Substitutions in a nanobody designed against a gammaproteobacterial carrier domain

The target was a carrier domain-containing protein from Gammaproteobacteria. All structures and binding effects here came from computation alone, with nothing measured.

Target sequence: MNEGQVIELVKEVLVSDLDEITLETELNEDNWDSLAVVTFIALVNEKYDVVFPADKAIMAETVKDLLI

Starting nanobody: QVQLVESGGGVVQPGRSLRLSCAASGSSFSLANMGWYRQAPGKQRELVASIIVVLDRINYADSVKGRFTISRDNSKNTMYLQMNSLKPEDTAVYYCYALYIWYDSSGNLQAEQYWGQGTQVTVSS

Backbone model:
């Protein structure tokens, strides 16, 4: 996945209340909960046929950390 | 500890049907994402069908839409793949997959991904 693909997926997961998602956008316990992580991993599977490492998803602190 | 066991594979003629099952065993829990992948010789593993439980969404690969149906029976902790109108191109090892995400007793987010050992489906004259 490239930068644009990851940003687009995170936008879909964090639909409400965010005007702009960048690689520097913070992922924290307020926006990156179990529902968000499950949804992100599912979307990566659906769109790119990739099994995203779940440990990388739950440990991410910014959108950039999802570039693997 | 969750274990996933596939069954129902075999050798069939083109145009026939098979039903795959994936039984989950271990500690009682709800699966968050589950699905079927397949891998043909010399090819990469590809998604066939998935259930995203939290979104109540089912997704299919374009190559199987209209022919395959994914379903589940929560009382039996089992997922199914009904494969109709089978083609030689469907020949592959089929794997069930599950993702479980939970908060541990300390409130920390945890995740585990589980795979079955695979079941062979061969579609041949």
């Amino acid at each position: 996945m490239n930068e644009g693909q990851v940003i687009e997926l995170v936008k879909e997961v964090l639909v409400s209340d965010l005007d702009e998602i960048t690689l520097e956008t913070e992922l924290n316990e307020d926006n990156w909960d179990s529902l968000a992580v499950v949804t992100f991993i599912a979307l990566v599977n659906e769109k790119y046929d990739v099994v995203f490492p779940a440990d990388k998803a739950i440990m991410a602190e910014t959108v950039k950390d999802l570039l693997i | 500890q969750v274990q996933l066991v596939e069954s129902g594979g075999g050798v069939v003629q083109p145009g026939r049907s098979l039903r795959l099952s994936c039984a989950a065993s271990g500690s009682s829990f709800s699966l968050a994402n589950m699905g079927w992948y397949r891998q043909a010789p010399g090819k990469q593993r590809e998604l066939v069908a998935s259930i995203i439980v939290v979104l109540d969404r089912i997704n299919y690969a374009d190559s199987v839409k209209g022919r395959f149906t994914i379903s589940r029976d929560n009382s039996k902790n089992t997922m199914y793949l009904q494969m109709n109108s089978l083609k030689p191109e469907d020949t592959a090892v089929y794997y069930c997959y599950a993702l479980y995400i939970w908060y541990d007793s300390s409130g920390n987010l945890q995740a585990e991904q589980y795979w079955g050992q695979g079941t062979q489906v061969t579609v041949s004259s």

Numbering runs sequentially along each chain, not by an antibody scheme. The starting binder sat mainly against the target helix running from about Leu35 to Glu46. Its CDR2 touched target Leu35, Val38, Ala42 and Glu46, with binder Arg57 forming a salt bridge to that glutamate. CDR3 covered target Ser34, Val37, Val38 and Ile41 and reached across to Val51, Ala54 and Ile58. Ala32 in CDR1 rested on target Val38, while framework Tyr37 hydrogen-bonded to target Asn45 and joined binder Trp115 against target Val51.

Trial 1. The first substitution was Tyr103 to Gln, in CDR3. The tyrosine had packed against target Ser34 and hydrogen-bonded to its backbone. The predicted consequence for complex formation was a large loss. No reliable pose emerged, so the starting design remained the current lead. The ring may have helped seat this loop in a way that flexible glutamine could not.

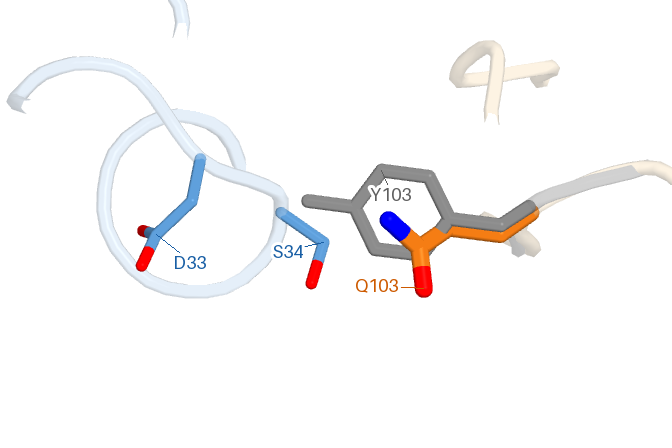
Tyr103 to Gln beside target Asp33 and Ser34, with the old side chain gray, the new one orange and target residues blue. Throughout, dashed lines are the polar contacts of just the one model drawn; only those that persist from model to model count as bonds in the text.

Trial 2. Asn33 to Val replaced a CDR1 residue that only grazed target Val38 and Ala42. Grafting it onto the current lead improved the predicted grip, and it was kept. Valine packed on target Ala42 and Glu46, probably suiting the small nonpolar alanine better than an amide had. The pose also shifted. Binder Arg45 gained a salt bridge to target Asp49, binder Ser50 hydrogen-bonded to target Glu46, and binder Val54 reached target Thr39. Binder Ala32 eased off target Val38, and binder Tyr37 lost its contacts.

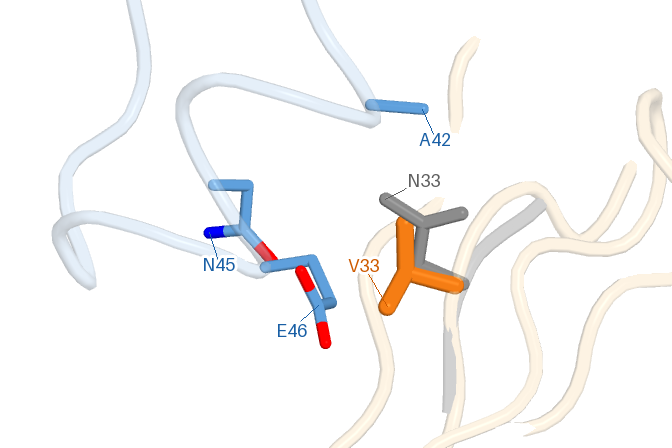
Asn33 to Val near target Ala42, Asn45 and Glu46, with the old binder laid onto the new pose.

Trial 3. Ser50 to Phe and Val54 to Ile in CDR2 came with Leu99 to Pro in CDR3. The serine had hydrogen-bonded to target Glu46, the valine had touched target Leu35 and Thr39, and the leucine had lain on target Asn45 and Val51. The trio was expected to weaken the complex greatly and was dropped. No dependable pose was found. Losing the hydroxyl or forcing proline into CDR3 could have been responsible, but neither was tested alone.

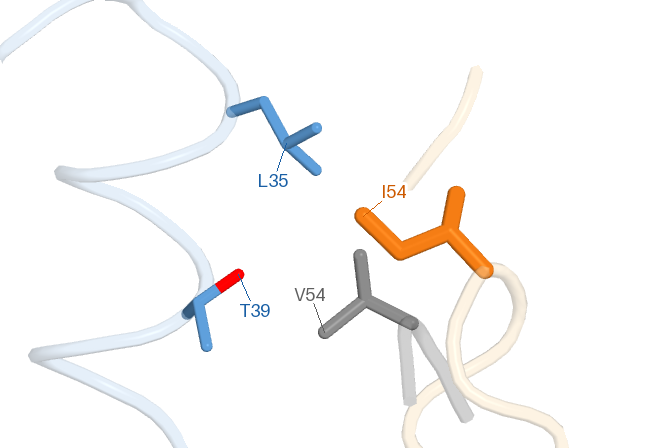
Val54 to Ile beside target Leu35 and Thr39.

Trial 4. The binder was changed by Ser50 to Asp and Leu109 to Lys, replacing a hydrogen-bond partner of target Glu46 and a CDR3 contact with target Ala54. What followed was a severe predicted impairment, and the current lead stayed. The variant had no convincing placement. An acid beside the glutamate and a charge against a hydrophobic patch were both plausible liabilities.

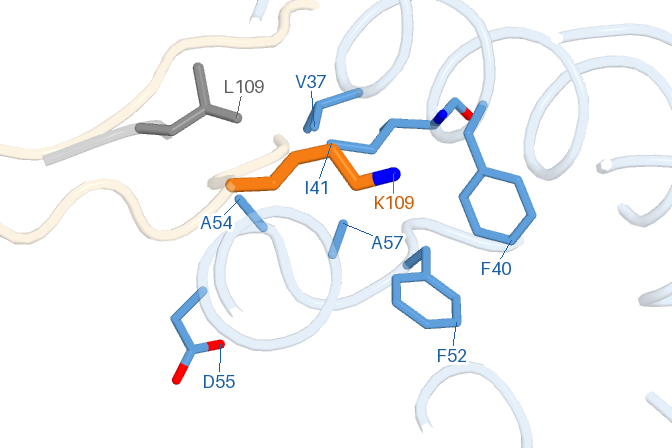
Leu109 to Lys, overlaid on the current lead's pose, near target Val37, Ile41, Ala54 and Asp55.

Trial 5. Leu55 to Ile altered a CDR2 residue that packed on target Thr39. This variant was predicted to be a much weaker binder than the current lead and was discarded. It yielded no trustworthy pose. Since the two side chains are isomers, shape seemed the likely cause: isoleucine branches closer to the backbone, which this loop may not have accommodated.

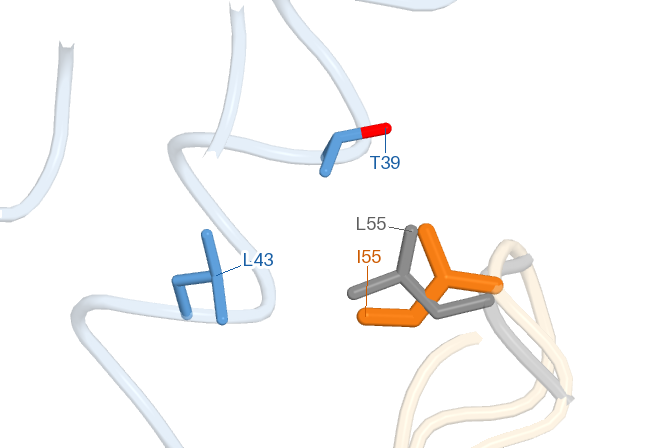
Leu55 to Ile, overlaid on the current lead's pose, beside target Thr39 and Leu43.

Trial 6. Leu109 to Phe put an aromatic ring where the leucine had met target Ala54. The computed effect on complex formation was a heavy loss, so the leucine stayed. The binder could not be placed with confidence, leaving no contacts to explain the result. The ring may have fitted poorly among the binder side chains then surrounding it.

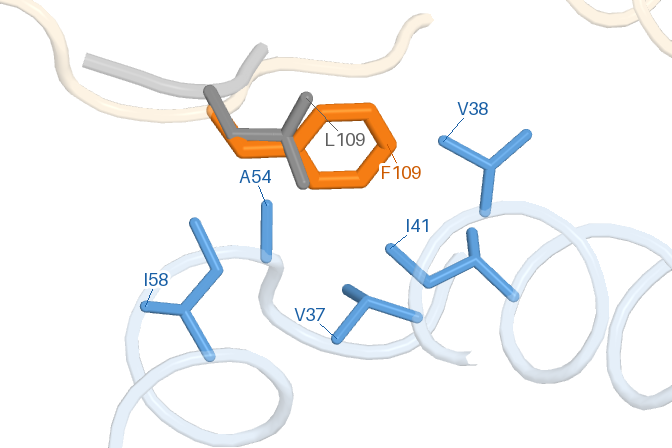
Leu109 to Phe, overlaid on the current lead's pose, near target Val37, Val38, Ile41, Ala54 and Ile58.

Trial 7. Arg57 to Tyr in CDR2 was paired with Tyr97 to Ser in CDR3. In the current lead, the arginine formed a salt bridge with target Glu12, and the tyrosine brushed target Asn45 and Glu46. Adding the pair left the predicted grip about the same, and it was not adopted. Neither new residue held a steady contact. Binder Leu99 gained target Ile41, while binder Val33 lost target Glu46. The salt bridge therefore looked dispensable, unless the other changes compensated for it.

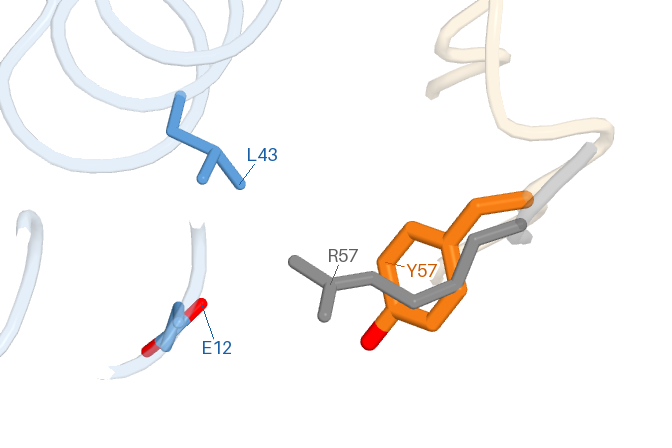
Arg57 to Tyr near target Glu12 and Leu43.

Trial 8. Val33 to Lys came with Ile101 to Tyr in CDR3. The valine had packed on target Ala42 and Glu46, and the isoleucine on target Val38 and Ile41. Together they were expected to strengthen the complex, and the variant became the current lead. Lys33 formed a salt bridge with target Glu46 and a hydrogen bond to target Asn45. Tyr101 kept only target Val38, which binder Leu109 now also reached. Binder Arg45 lost its salt bridge, and binder Gln113 lost a hydrogen bond to target Asn45. A long, positive side chain plausibly suited this acidic, polar stretch, though its share of the gain was not isolated.

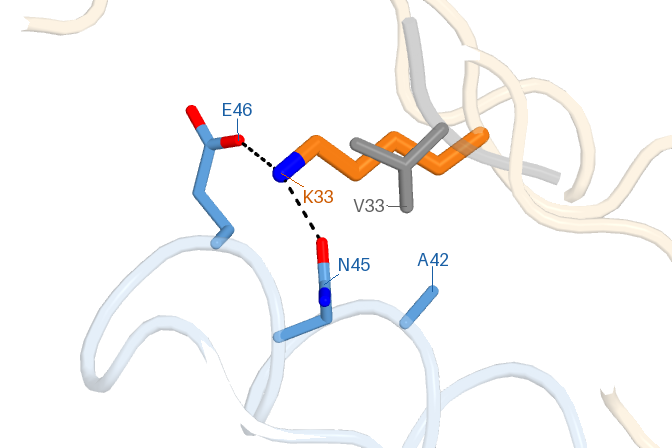
Val33 to Lys beside target Ala42, Asn45 and Glu46.

Trial 9. The binder was changed by Ala32 to Gly, removing a CDR1 methyl group that lay only lightly against target Val38 and Ala42. Predicted binding was badly impaired, and the alanine was retained. Glycine made the same faint contacts. Binder Leu99 traded target Asn45 for Ala42, and binder Ile52 and Ala111 picked up target Leu43 and Ile41, respectively. These contacts did not explain the loss, although a floppier backbone next to binder Lys33 might have.

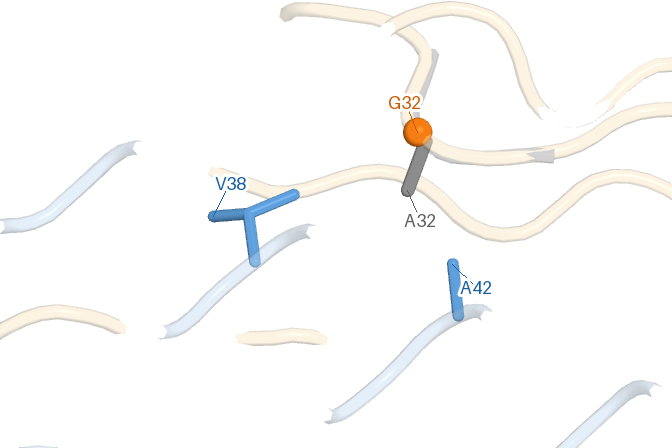
Ala32 to Gly near target Val38 and Ala42.

Trial 10. Lys33 to Asn was combined with Gln110 to Phe and Gln113 to Phe, both in CDR3. The lysine had engaged target Asn45 and Glu46, Gln110 had skimmed target Ala54, and Gln113 had packed on target Val51. The variant was computed to bind far more weakly than the current lead and was set aside. Asn33 packed only on target Ala42, Phe110 grazed target Ile58, and Phe113 spread over target Ile41, Asn45 and Val51. Binder Tyr37 returned to the interface, but binder Asn59 lost its hydrogen bond to target Glu46. The added packing may not have repaid the lost polar contacts at that glutamate.

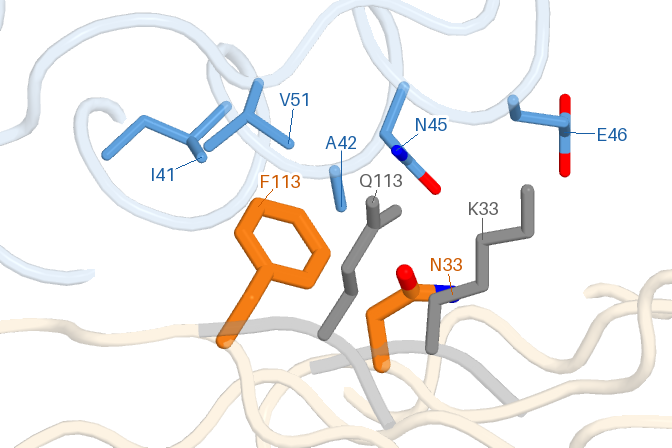
Lys33 to Asn and Gln113 to Phe among target Ile41, Ala42, Asn45, Glu46 and Val51.

Trial 11. Ala32 to Lys and Lys33 to Asn moved the positive charge along CDR1, and Ala111 to Leu enlarged a CDR3 residue. Ala32 had grazed target Val38 and Ala42, Lys33 had held target Asn45 and Glu46, and Ala111 had sat lightly against target Ile41, Val51 and Ala54. The predicted result was a large loss in complex formation, and none was kept. No credible pose remained. The relocated charge may have faced nonpolar surface, or the leucine may have crowded the interface.

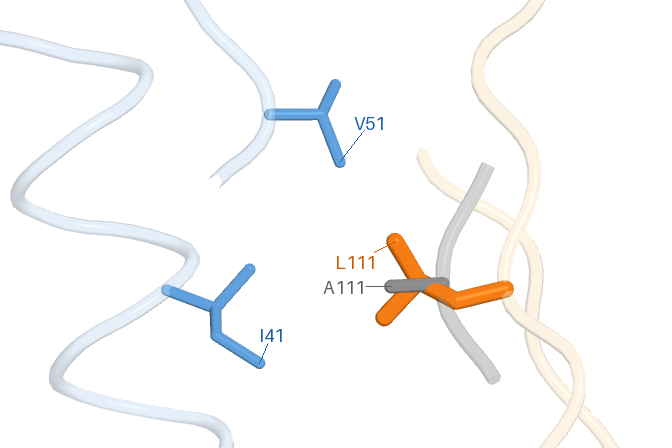
Ala111 to Leu, overlaid on the current lead's pose, near target Ile41 and Val51.

Trial 12. Leu99 to Phe replaced the CDR3 side chain lying on target Asn45 and Val51. Grafting it onto the current lead sharply loosened the predicted grip, so it was dropped. The ring packed on target Ile41, Ala42 and Val51 but no longer on Asn45, and binder Arg45 regained its salt bridge to target Asp49. These contacts gave no clear reason for the drop. A rigid ring may simply have fitted this central site less well.

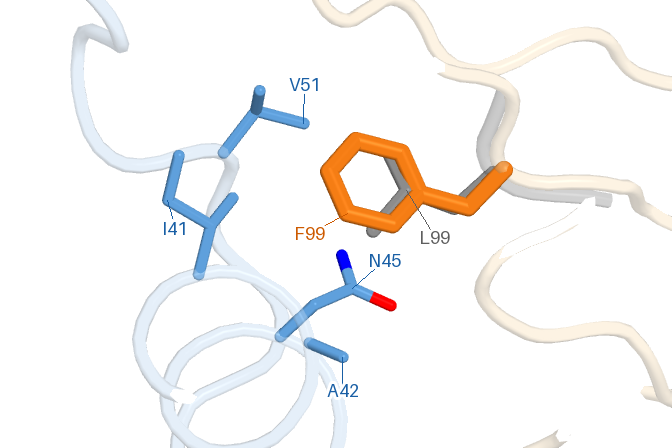
Leu99 to Phe among target Ile41, Ala42, Asn45 and Val51.

Trial 13. Asn59 to Arg changed a CDR2 residue that hydrogen-bonded to target Glu46. It was expected to weaken the complex substantially and was not carried forward. The arginine formed a salt bridge with the glutamate, but binder Lys33 lost its own, despite added packing on target Asn45. The positive side chains probably competed for the same carboxylate, which neutral asparagine had been able to share.

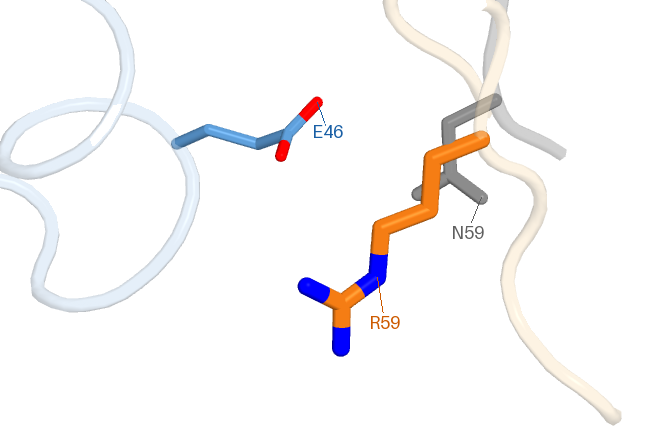
Asn59 to Arg beside target Glu46.

Trial 14. The binder was changed by Lys33 to Pro and Ala111 to Gly, removing the lysine's bonds to target Asn45 and Glu46 and the alanine's light contact with target Ile41, Val51 and Ala54. A major impairment of binding was predicted, and the current lead stood. No pose was well supported. Besides the missing charge, either substitution could have disturbed its loop's backbone.

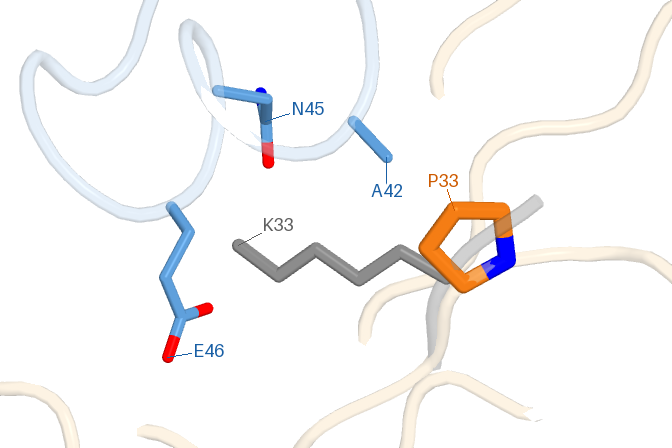
Lys33 to Pro, overlaid on the current lead's pose, near target Ala42, Asn45 and Glu46.

Trial 15. Met34 to Gly in CDR1 came with Tyr101 to Val and Leu109 to Phe. The methionine had no steady target contact, the tyrosine packed on target Val38, and the leucine covered target Val37, Val38, Ala54 and Ile58. This variant was predicted to be a stronger binder and became the current lead. Gly34 stayed off the target, Val101 kept target Val38, and Phe109 packed on target Val37, Ala54 and Ile58. Binder Lys33, Ile52 and Val54 gained packing on target Asn45, Ala42 and Val38, respectively. Binder Val54 left target Thr39, and binder Tyr103 lost its hydrogen bond to target Ser34. Since Phe109 alone had fared badly in trial 6, its effect apparently depended on context. The smaller residue at binder position 101 may have made room, but no substitution could be credited individually.

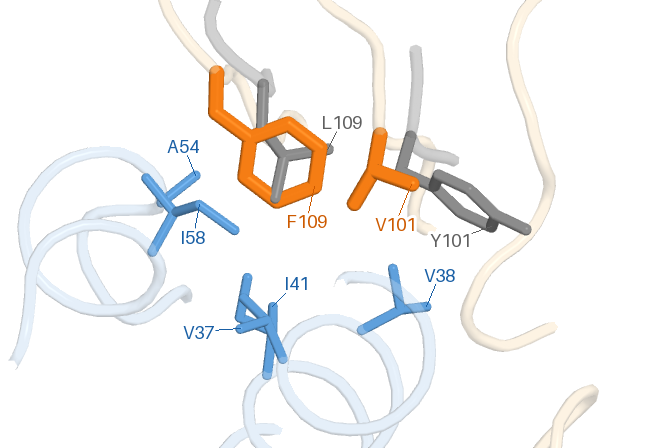
Leu109 to Phe and Tyr101 to Val among target Val37, Val38, Ile41, Ala54 and Ile58.

Trial 16. Phe29 to Tyr added a hydroxyl to a CDR1 residue with no steady target contact. It made essentially no predicted difference to complex formation and was not kept. The tyrosine also stayed clear of the target, which probably explained the neutral result, although binder Ile52 picked up target Leu43.

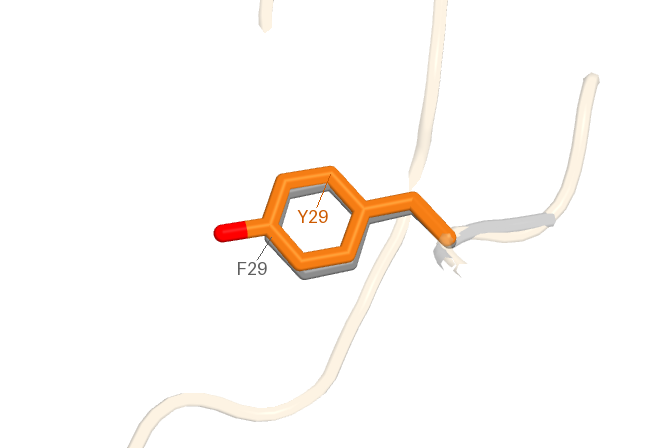
Phe29 to Tyr, with no target residue close enough to be drawn.

The best design overall came from trial 15. It had a confidently modelled interface and was predicted to bind far better than the start, from which it differed by Asn33 to Lys, Met34 to Gly, Ile101 to Val and Leu109 to Phe.

Final nanobody: QVQLVESGGGVVQPGRSLRLSCAASGSSFSLAKGGWYRQAPGKQRELVASIIVVLDRINYADSVKGRFTISRDNSKNTMYLQMNSLKPEDTAVYYCYALYVWYDSSGNFQAEQYWGQGTQVTVSS

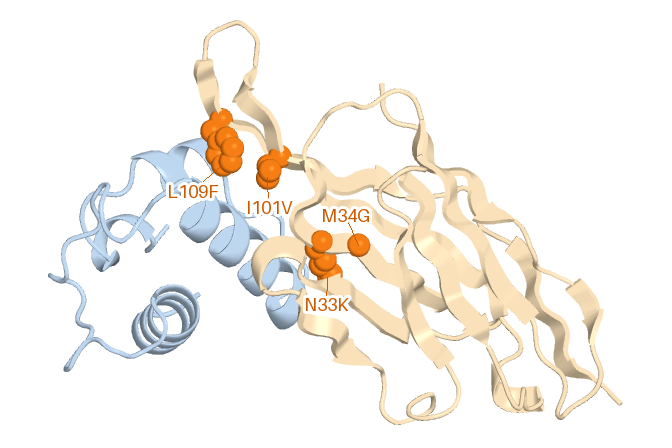
The final complex, with the target pale blue, the binder pale orange and side chains that differ from the start as orange spheres.

For this target, the predictions favored polar partners around Asn45 and Glu46. Binder Lys33 engaged both, with neutral Ser50 and Asn59 hydrogen-bonding to the glutamate and Tyr97 to the asparagine. The binder's Arg57 salt bridge to target Glu12 seemed less important.

Elsewhere they favored well-fitted hydrophobic side chains. Binder Ile52, Val54 and Leu55 lined the helix from target Leu35 to Glu46, Leu99 covered target Ile41, Asn45 and Val51, and Val101 met target Val38. Binder Phe109 suited the target's Val37, Ala54 and Ile58 patch, but only in combination with other substitutions.

The predictions argued against Arg59 alongside Lys33 in the binder, and against Gly32, Ile55, Phe99 or, in the starting pose, Gln103. Proline at binder positions 33 or 99, Phe or Asp at 50, and Lys at 109 appeared only in poorly performing combinations, so the case for avoiding them was less direct.